# Nanobody substitutions at a helix, strand and loop surface of uL30

A binder for this site on large ribosomal subunit protein uL30 from Anaeromyxobacter faces a mixed chemical surface. Aliphatic and aromatic side chains lie among charged residues and exposed backbone, so covering the nonpolar groups risks stripping water from polar groups that then need new partners. All outcomes described here are predictions drawn from computed structures of the target–binder complex, with nothing measured.

Target sequence: MAAIQVKLVRGLAGCPAAHRTIVAGLGLKKRDSTKILPDTPQTMGMIAKVSYLVEWERVDQPAPEGRKARKAKAAARQG

Starting nanobody (VHH) sequence: EVQLLESGGGEVQPGGSLRLSCAASGFTGTIYNMSWYRQAPGKQREWVSTINRSGAALYAESVKGRFTISRDNAKNTLYLQMSSLRAEDTAVYYCATILPEERGGILRPKEYWGQGTLVTVKP

Predicted structure:
Amino acid sequence: MAAIQVKLVRGLAGCPAAHRTIVAGLGLKKRDSTKILPDTPQTMGMIAKVSYLVEWERVDQPAPEGRKARKAKAAARQG
Amino acid sequence: EVQLLESGGGEVQPGGSLRLSCAASGFTGTIYNMSWYRQAPGKQREWVSTINRSGAALYAESVKGRFTISRDNAKNTLYLQMSSLRAEDTAVYYCATILPEERGGILRPKEYWGQGTLVTVKP
């Protein structure tokens, strides 16, 4: 399953509070932090809003699975 | 001075296709991320798509599979290929980028927006 690697590449001093909240929602705490996030509309919209603060690429690494996805995958293996 | 200029809007039948362009001028070097937004009458502006410097793209769910964003770095031009158009795609489409602006060591966002180009999908 495709994922998005996001890296915070600039400091947050002087940034609007809304953008700092979005960066926190992406799980990025400080400059040079990275996260691998699911390829979802929520993730994509957040990245677009703070695109001047982050670099991102699509990656082949598995995204962190949500509870629903993990449950569905386990069920499929059983059946 | 950085300027963005959209073109390519017009009227189209449902199911039709249209290609929007956004010419960027006044930039030095390659623009990192570029986006399309749209605003339908009476609605808030919504994000449509974003492309990064390497050509990787993000799409809003409402347009995924129907719209393709692309860029020509040599021309500093952003494109949006729209297909399978629907009445709900009727909107003014805006090209945008957000660039960092440093002043005294403090980074601030600087938003650049085009004037918009109208896309009308006939009922």
């Amino acid at each position: 399953m495709a994922a998005i690697q996001v890296k915070l590449v600039r400091g947050l001093a002087g940034c609007p509070a809304a953008h700092r909240t979005i960066v926190a929602g992406l799980g990025l705490k400080k400059r040079d932090s990275t996260k691998i996030l699911p390829d979802t509309p929520q993730t994509m919209g957040m990245i677009a809003k703070v695109s001047y603060l982050v670099e991102w690429e699509r990656v082949d690494q598995p995204a962190p699975e949500g509870r629903k996805a993990r449950k569905a995958k386990a069920a499929a293996r059983q059946g | 001075e950085v300027q963005l200029l959209e073109s390519g809007g017009g009227e189209v039948q449902p199911g039709g296709s249209l290609r929007l362009s956004c010419a960027a001028s006044g930039f030095t070097g390659t623009i990192y991320n570029m986006s399309w937004y749209r605003q339908a009458p009476g609605k808030q502006r919504e994000w449509v798509s974003t492309i990064n410097r390497s050509g990787a793209a993000l799409y809003a769910e409402s347009v995924k599979g129907r719209f393709t964003i692309s860029r020509d770095n040599a021309k500093n031009t952003l494109y949006l290929q729209m297909s399978s158009l629907r009445a709900e795609d009727t909107a003014v489409y805006y090209c945008a980028t957000i660039l960092p602006e440093e002043r005294g060591g403090i980074l601030r966002p600087k938003e650049y927006w085009g004037q918009g180009t109208l896309v009308t999908v006939k009922p």

Residues are numbered sequentially along each chain, not by an antibody scheme. Each round modifies the current lead, initially the starting nanobody, and is compared with it.

## 1. P100→V

P100→V, in CDR3, ranks higher and becomes the current lead. Proline rests against target R10, whereas valine reaches both R10 and Y52. Elsewhere, binder T50 gains packing with target W56, and binder L107 loosens from target R10. The branched side chain may bridge the arginine and the aromatic ring better than proline does.

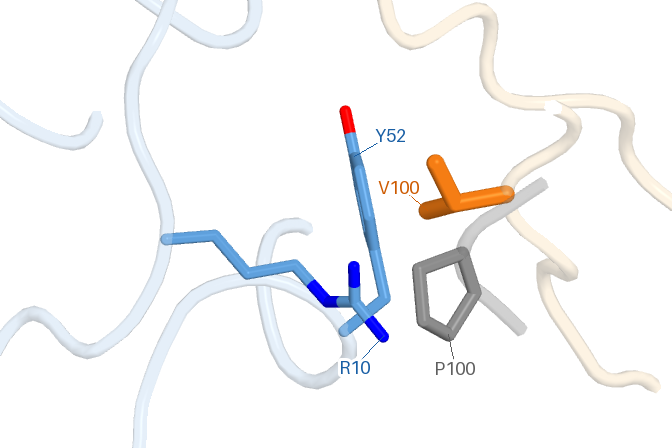
P100→V beside target R10 and Y52, with the old side chain gray, the new one orange and target residues blue. Throughout, dashed lines are the polar contacts of just the one model drawn; the description keeps to bonds found in a majority of the models.

## 2. I51→F + L107→W

Computed binding goes down with I51→F + L107→W, and neither is kept. In CDR2, residue 51 only grazes target W56 in either form. In CDR3, tryptophan lies against target R10, where leucine merely brushes R10, A13 and G14. Binder R53 and S54 also gain contacts with target E55. These additions do not explain the decline, which cannot be assigned to either substitution alone.

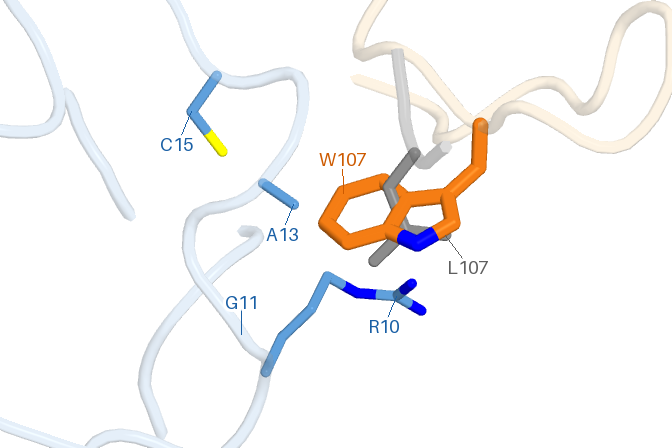
L107→W with target R10, G11, A13 and C15.

## 3. N52→W

N52→W, in CDR2, is strongly disfavored by the calculation and is dropped. Asparagine hydrogen-bonds to target E55 and the backbone of W56, and also lies against W56. The tryptophan variant yields no reliable binding geometry. Its large ring probably cannot fit where a compact amide meets the target strand.

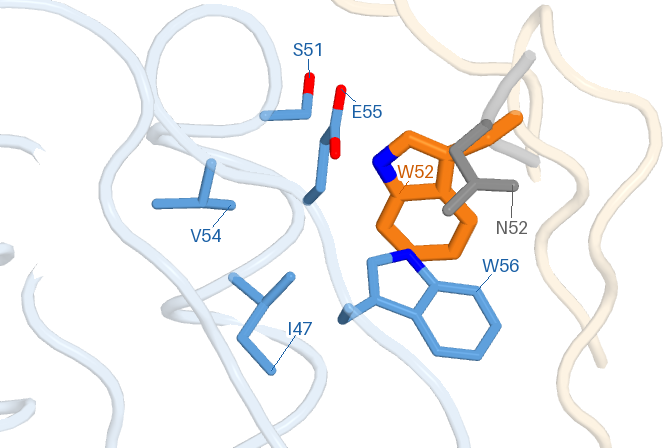
N52→W with target I47, S51, V54, E55 and W56.

## 4. N33→S

N33→S, in CDR1, is expected to reduce affinity, so the current lead stands. Asparagine hydrogen-bonds to the backbone of target S51 and touches both S51 and W56. Serine still bonds to and touches S51 but loses W56, while binder framework residue W47 loses target A48. A small polar side chain may give poorer packing here, despite its hydrogen bond.

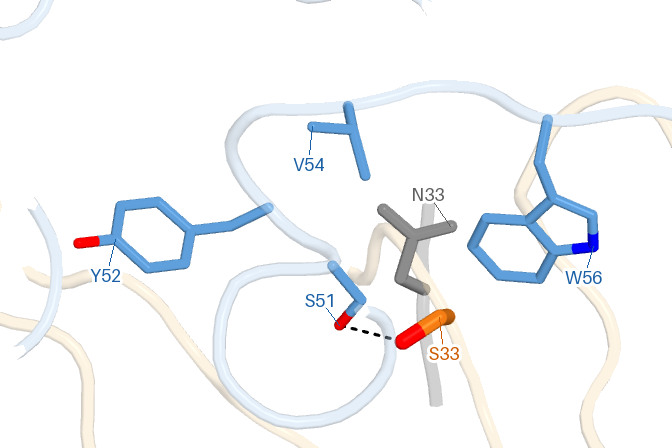
N33→S with target S51, Y52, V54 and W56.

## 5. N52→M + L107→I

The pair N52→M + L107→I ranks far lower and is not retained. The variant cannot be placed on the target with confidence, so its contacts are unknown. Methionine lacks the amide that bonds to target E55 and W56, and round 3 makes that loss a plausible cause. This round alone cannot separate it from the CDR3 change.

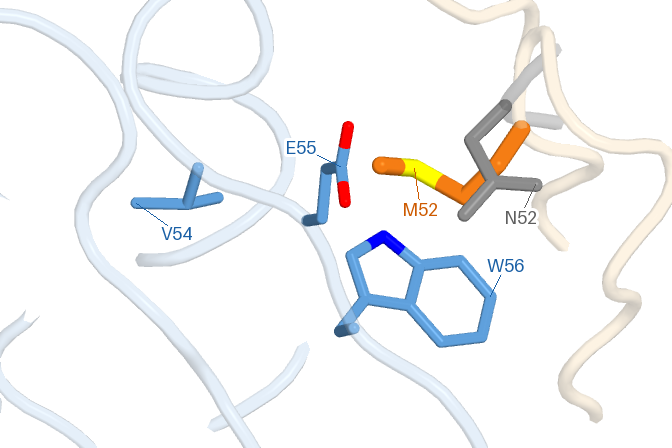
N52→M with target V54, E55 and W56.

## 6. R108→Y

With R108→Y in CDR3, computed binding goes down sharply, and arginine stays. Arginine only skims target G14, and tyrosine makes no persistent contact. Binder L58 gains target I4, but binder A57 loses its backbone hydrogen bond to target R58, and binder V100 leaves target R10. The effect seems indirect, perhaps arising from a change in loop shape.

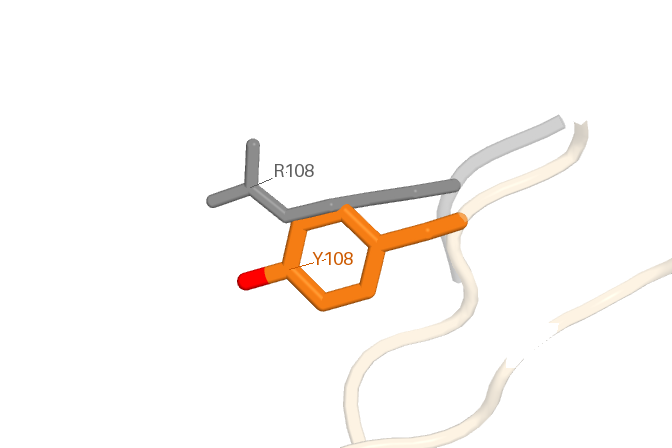
R108→Y, with the old binder laid onto the new pose and no target residue near enough to draw.

## 7. N33→P

N33→P is favored by the calculation and enters the current lead. Proline keeps CDR1 against target S51 but gives up the backbone hydrogen bond and the contact with target W56. Binder R53 gains a salt bridge to target E55. Since serine retains a hydrogen bond yet ranks lower, local shape may matter more than bonding here, with the rigid, nonpolar ring possibly steadying the loop.

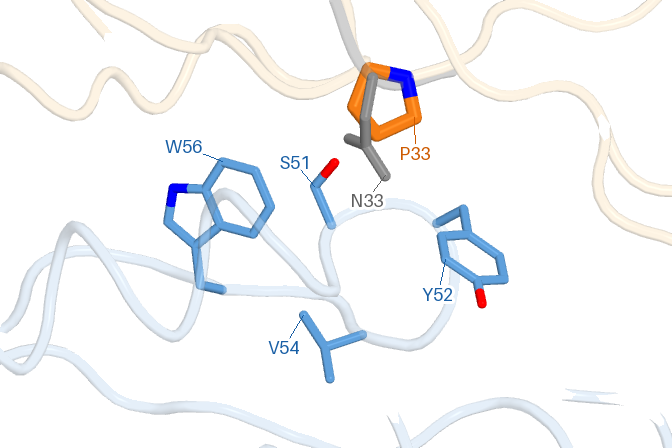
N33→P with target S51, Y52, V54 and W56.

## 8. I98→V + L107→I

Together, I98→V + L107→I are expected to enhance affinity, and both CDR3 substitutions are carried forward. Residue 98 lies against target Y52 before and after. At 107, leucine's glancing contacts give way to packing against target G14 and C15 and a main-chain hydrogen bond with the backbone of A13. Salt bridges from binder R53 to target E55 and from binder K64 to target D39 are lost.

Isoleucine's β-branch may favor an extended backbone that suits the target loop, although neither substitution is isolated. Its presence in this variant also points toward N52→M as the liability in round 5.

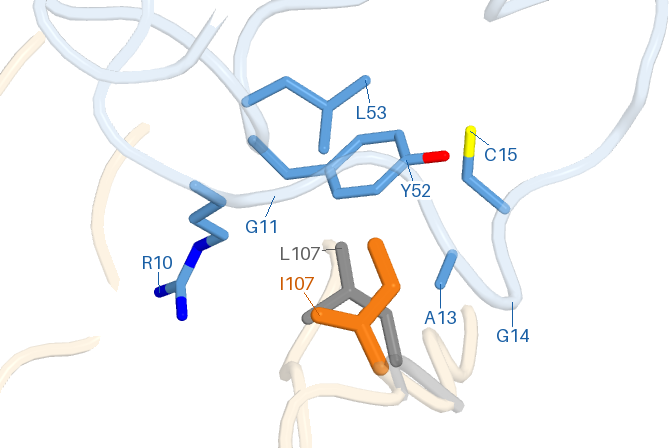
L107→I with target R10, G11, A13, G14, C15, Y52 and L53.

## 9. T30→S

T30→S leaves computed binding essentially unchanged and is not adopted. Neither residue holds a lasting contact with the target from this CDR1 position, so removing a methyl group has little apparent bearing on the interface.

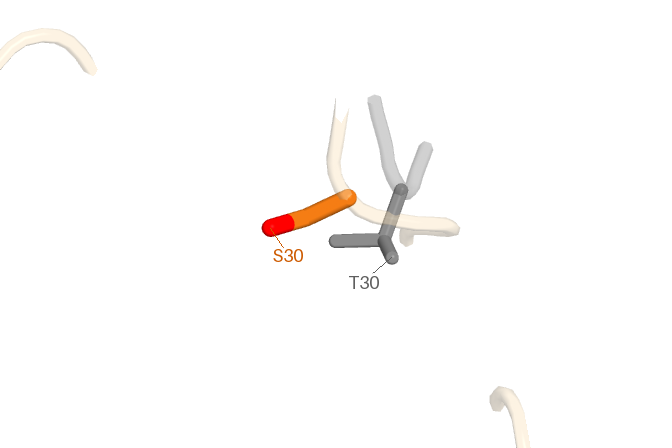
T30→S, with no target residue near enough to draw.

## 10. S54→R

S54→R, in CDR2, ranks about level with the current lead, which keeps serine. The hydroxyl hydrogen-bonds to target E57, whereas arginine hardly reaches that residue despite its complementary charge. Binder R53 regains its salt bridge to target E55, possibly offsetting any loss.

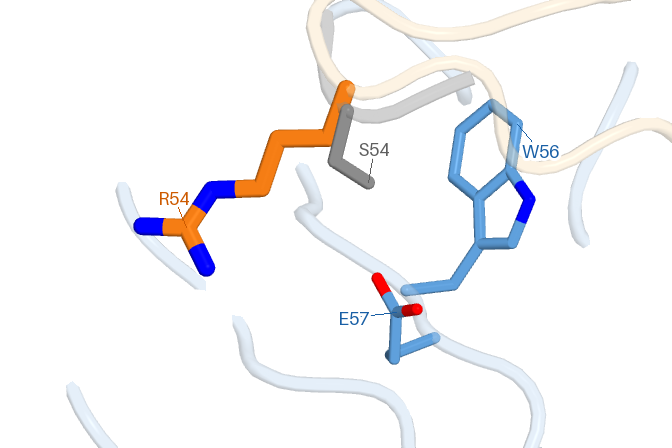
S54→R with target W56 and E57.

## 11. L58→W

L58→W, in CDR2, is expected to reduce affinity greatly and is discarded. Leucine nestles among target M44, I47 and W56. Tryptophan retains M44 and W56, extends to target I4, E57 and R58, and hydrogen-bonds to D39, but loses I47, and the nanobody shifts.

Binder T50 gains target M44, while binder W47 loses target A48 and binder A56 loses both packing and its backbone hydrogen bond with target W56. The ring appears to fit this hydrophobic patch poorly, making its own contacts at its neighbors' expense.

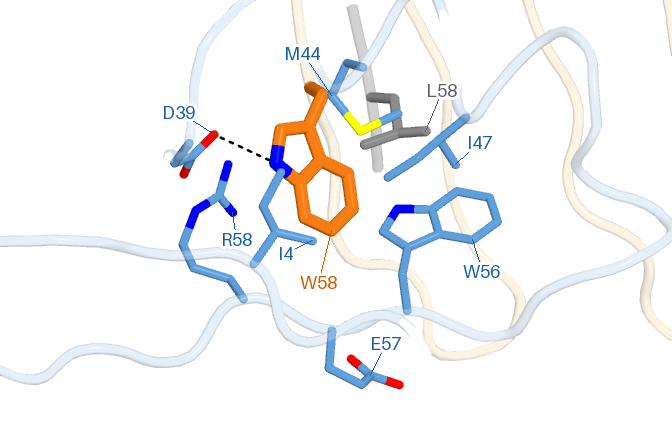
L58→W with target I4, D39, M44, I47, W56, E57 and R58.

## 12. T50→V

For T50→V in CDR2, the calculation shows no clear preference, and threonine remains. Valine is similar in shape, preserves the contact with target W56 and adds target A48. Binder K64 also comes close to the like-charged target R58, which may cancel any benefit from the extra packing.

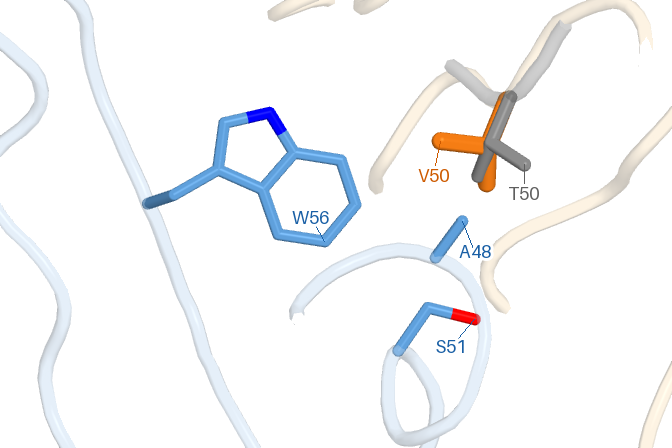
T50→V with target A48, S51 and W56.

## 13. T50→R

T50→R ranks far lower and is set aside. Threonine sits against target W56, whereas the arginine variant has no dependable modeled placement. Given that valine is tolerated, the likely problem is fitting a long, charged side chain into a confined, largely nonpolar space.

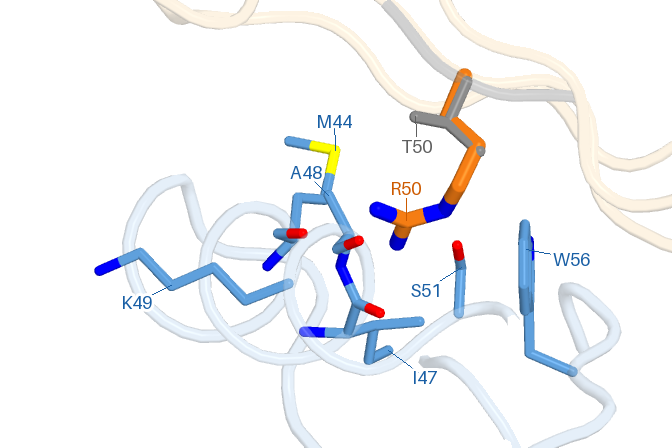
T50→R laid onto the earlier design's pose, with target M44, I47, A48, K49, S51 and W56.

## 14. S54→G

After S54→G, predicted affinity is about the same, and the current lead is unchanged. Glycine removes the hydrogen bond to target E57 and offers no stable contact in return. Together with round 10, this suggests that the bond contributes little, perhaps because water readily replaces it.

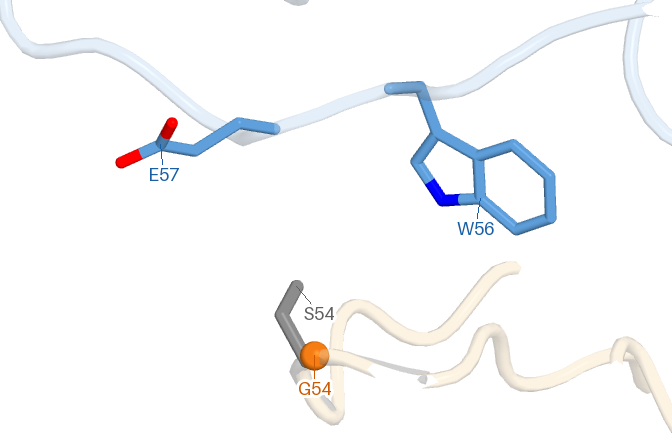
S54→G with target W56 and E57.

## 15. I106→R

I106→R, in CDR3, is neither favored nor disfavored, and isoleucine is retained. Both residues lean on target A13. The aliphatic portion of arginine may supply the same contact while its charge stays in solvent.

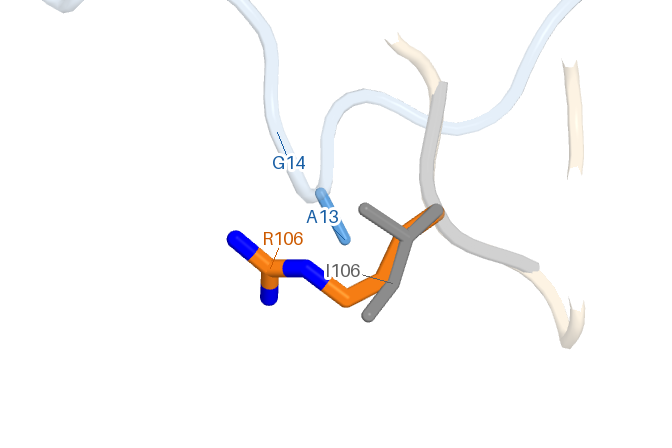
I106→R with target A13 and G14.

## 16. G29→F

With G29→F in CDR1, computed binding goes up, and the variant becomes the current lead. Neither glycine nor phenylalanine consistently touches the target, although binder R53 gains packing against target E55. The contacts offer little explanation. Replacing flexible glycine might help organize the loop.

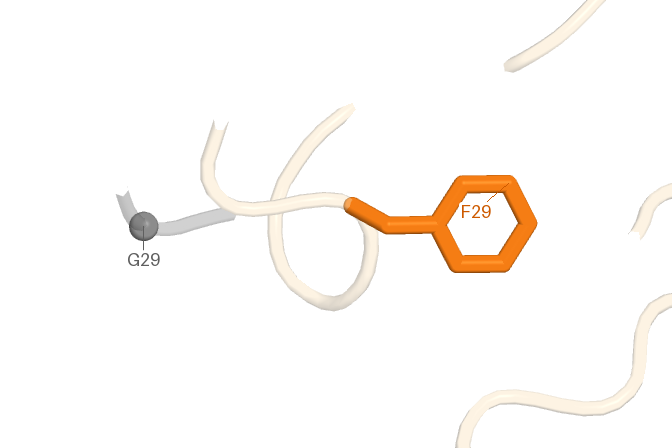
G29→F, with the old binder laid onto the new pose and no target residue near enough to draw.

## 17. L58→Q

L58→Q is heavily disfavored by the calculation, and leucine stays. In the current lead it contacts target M44, I47, A48 and W56, whereas the glutamine variant gives no trustworthy complex. Burying a polar amide in this patch is probably costly. Alongside round 11, the result suggests that the position needs both moderate size and nonpolar character.

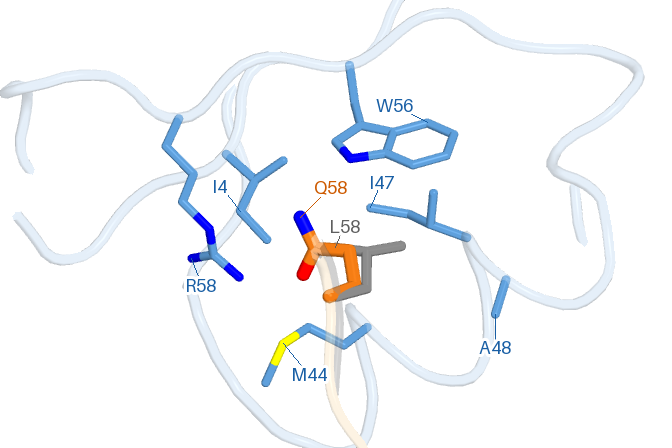
L58→Q laid onto the earlier design's pose, with target I4, M44, I47, A48, W56 and R58.

## The final design and what the target favors

The best design overall carries G29→F + N33→P + I98→V + P100→V + L107→I. It ranks far higher than the starting nanobody, and its interface is predicted with confidence.

Final sequence: EVQLLESGGGEVQPGGSLRLSCAASGFTFTIYPMSWYRQAPGKQREWVSTINRSGAALYAESVKGRFTISRDNAKNTLYLQMSSLRAEDTAVYYCATVLVEERGGIIRPKEYWGQGTLVTVKP

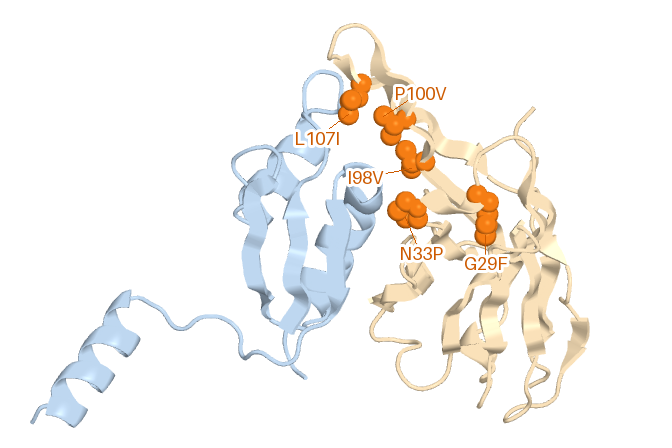
The whole final complex, with the target pale blue, the binder pale orange and side chains that differ from the start as orange spheres.

The predictions favor a closely fitted nonpolar core over target M44, I47, A48 and W56. On the binder, this means leucine at 58 and a compact, uncharged threonine or valine at 50, with W47 lying along the target helix. Beside that core, binder N52 supplies a small amide for the backbone of target W56, and the backbones of binder A56 and A57 bond to the same strand.

In CDR3, the favored design uses branched aliphatic residues: V98 and V100 at target Y52, with V100 also reaching target R10, and I107 along target A13 to C15. The calculation also prefers binder P33 against target S51, and binder F29 and R108 despite their scant direct contact. Binder positions 30, 54 and 106 tolerate the alternatives tested.

The predictions argue against large nonpolar residues at binder position 52, a long charged residue at 50, bulky or polar replacements at 58, serine at 33 and tyrosine at 108. They favor preserving the fit of the core and its backbone hydrogen bonds over adding contacts with larger side chains.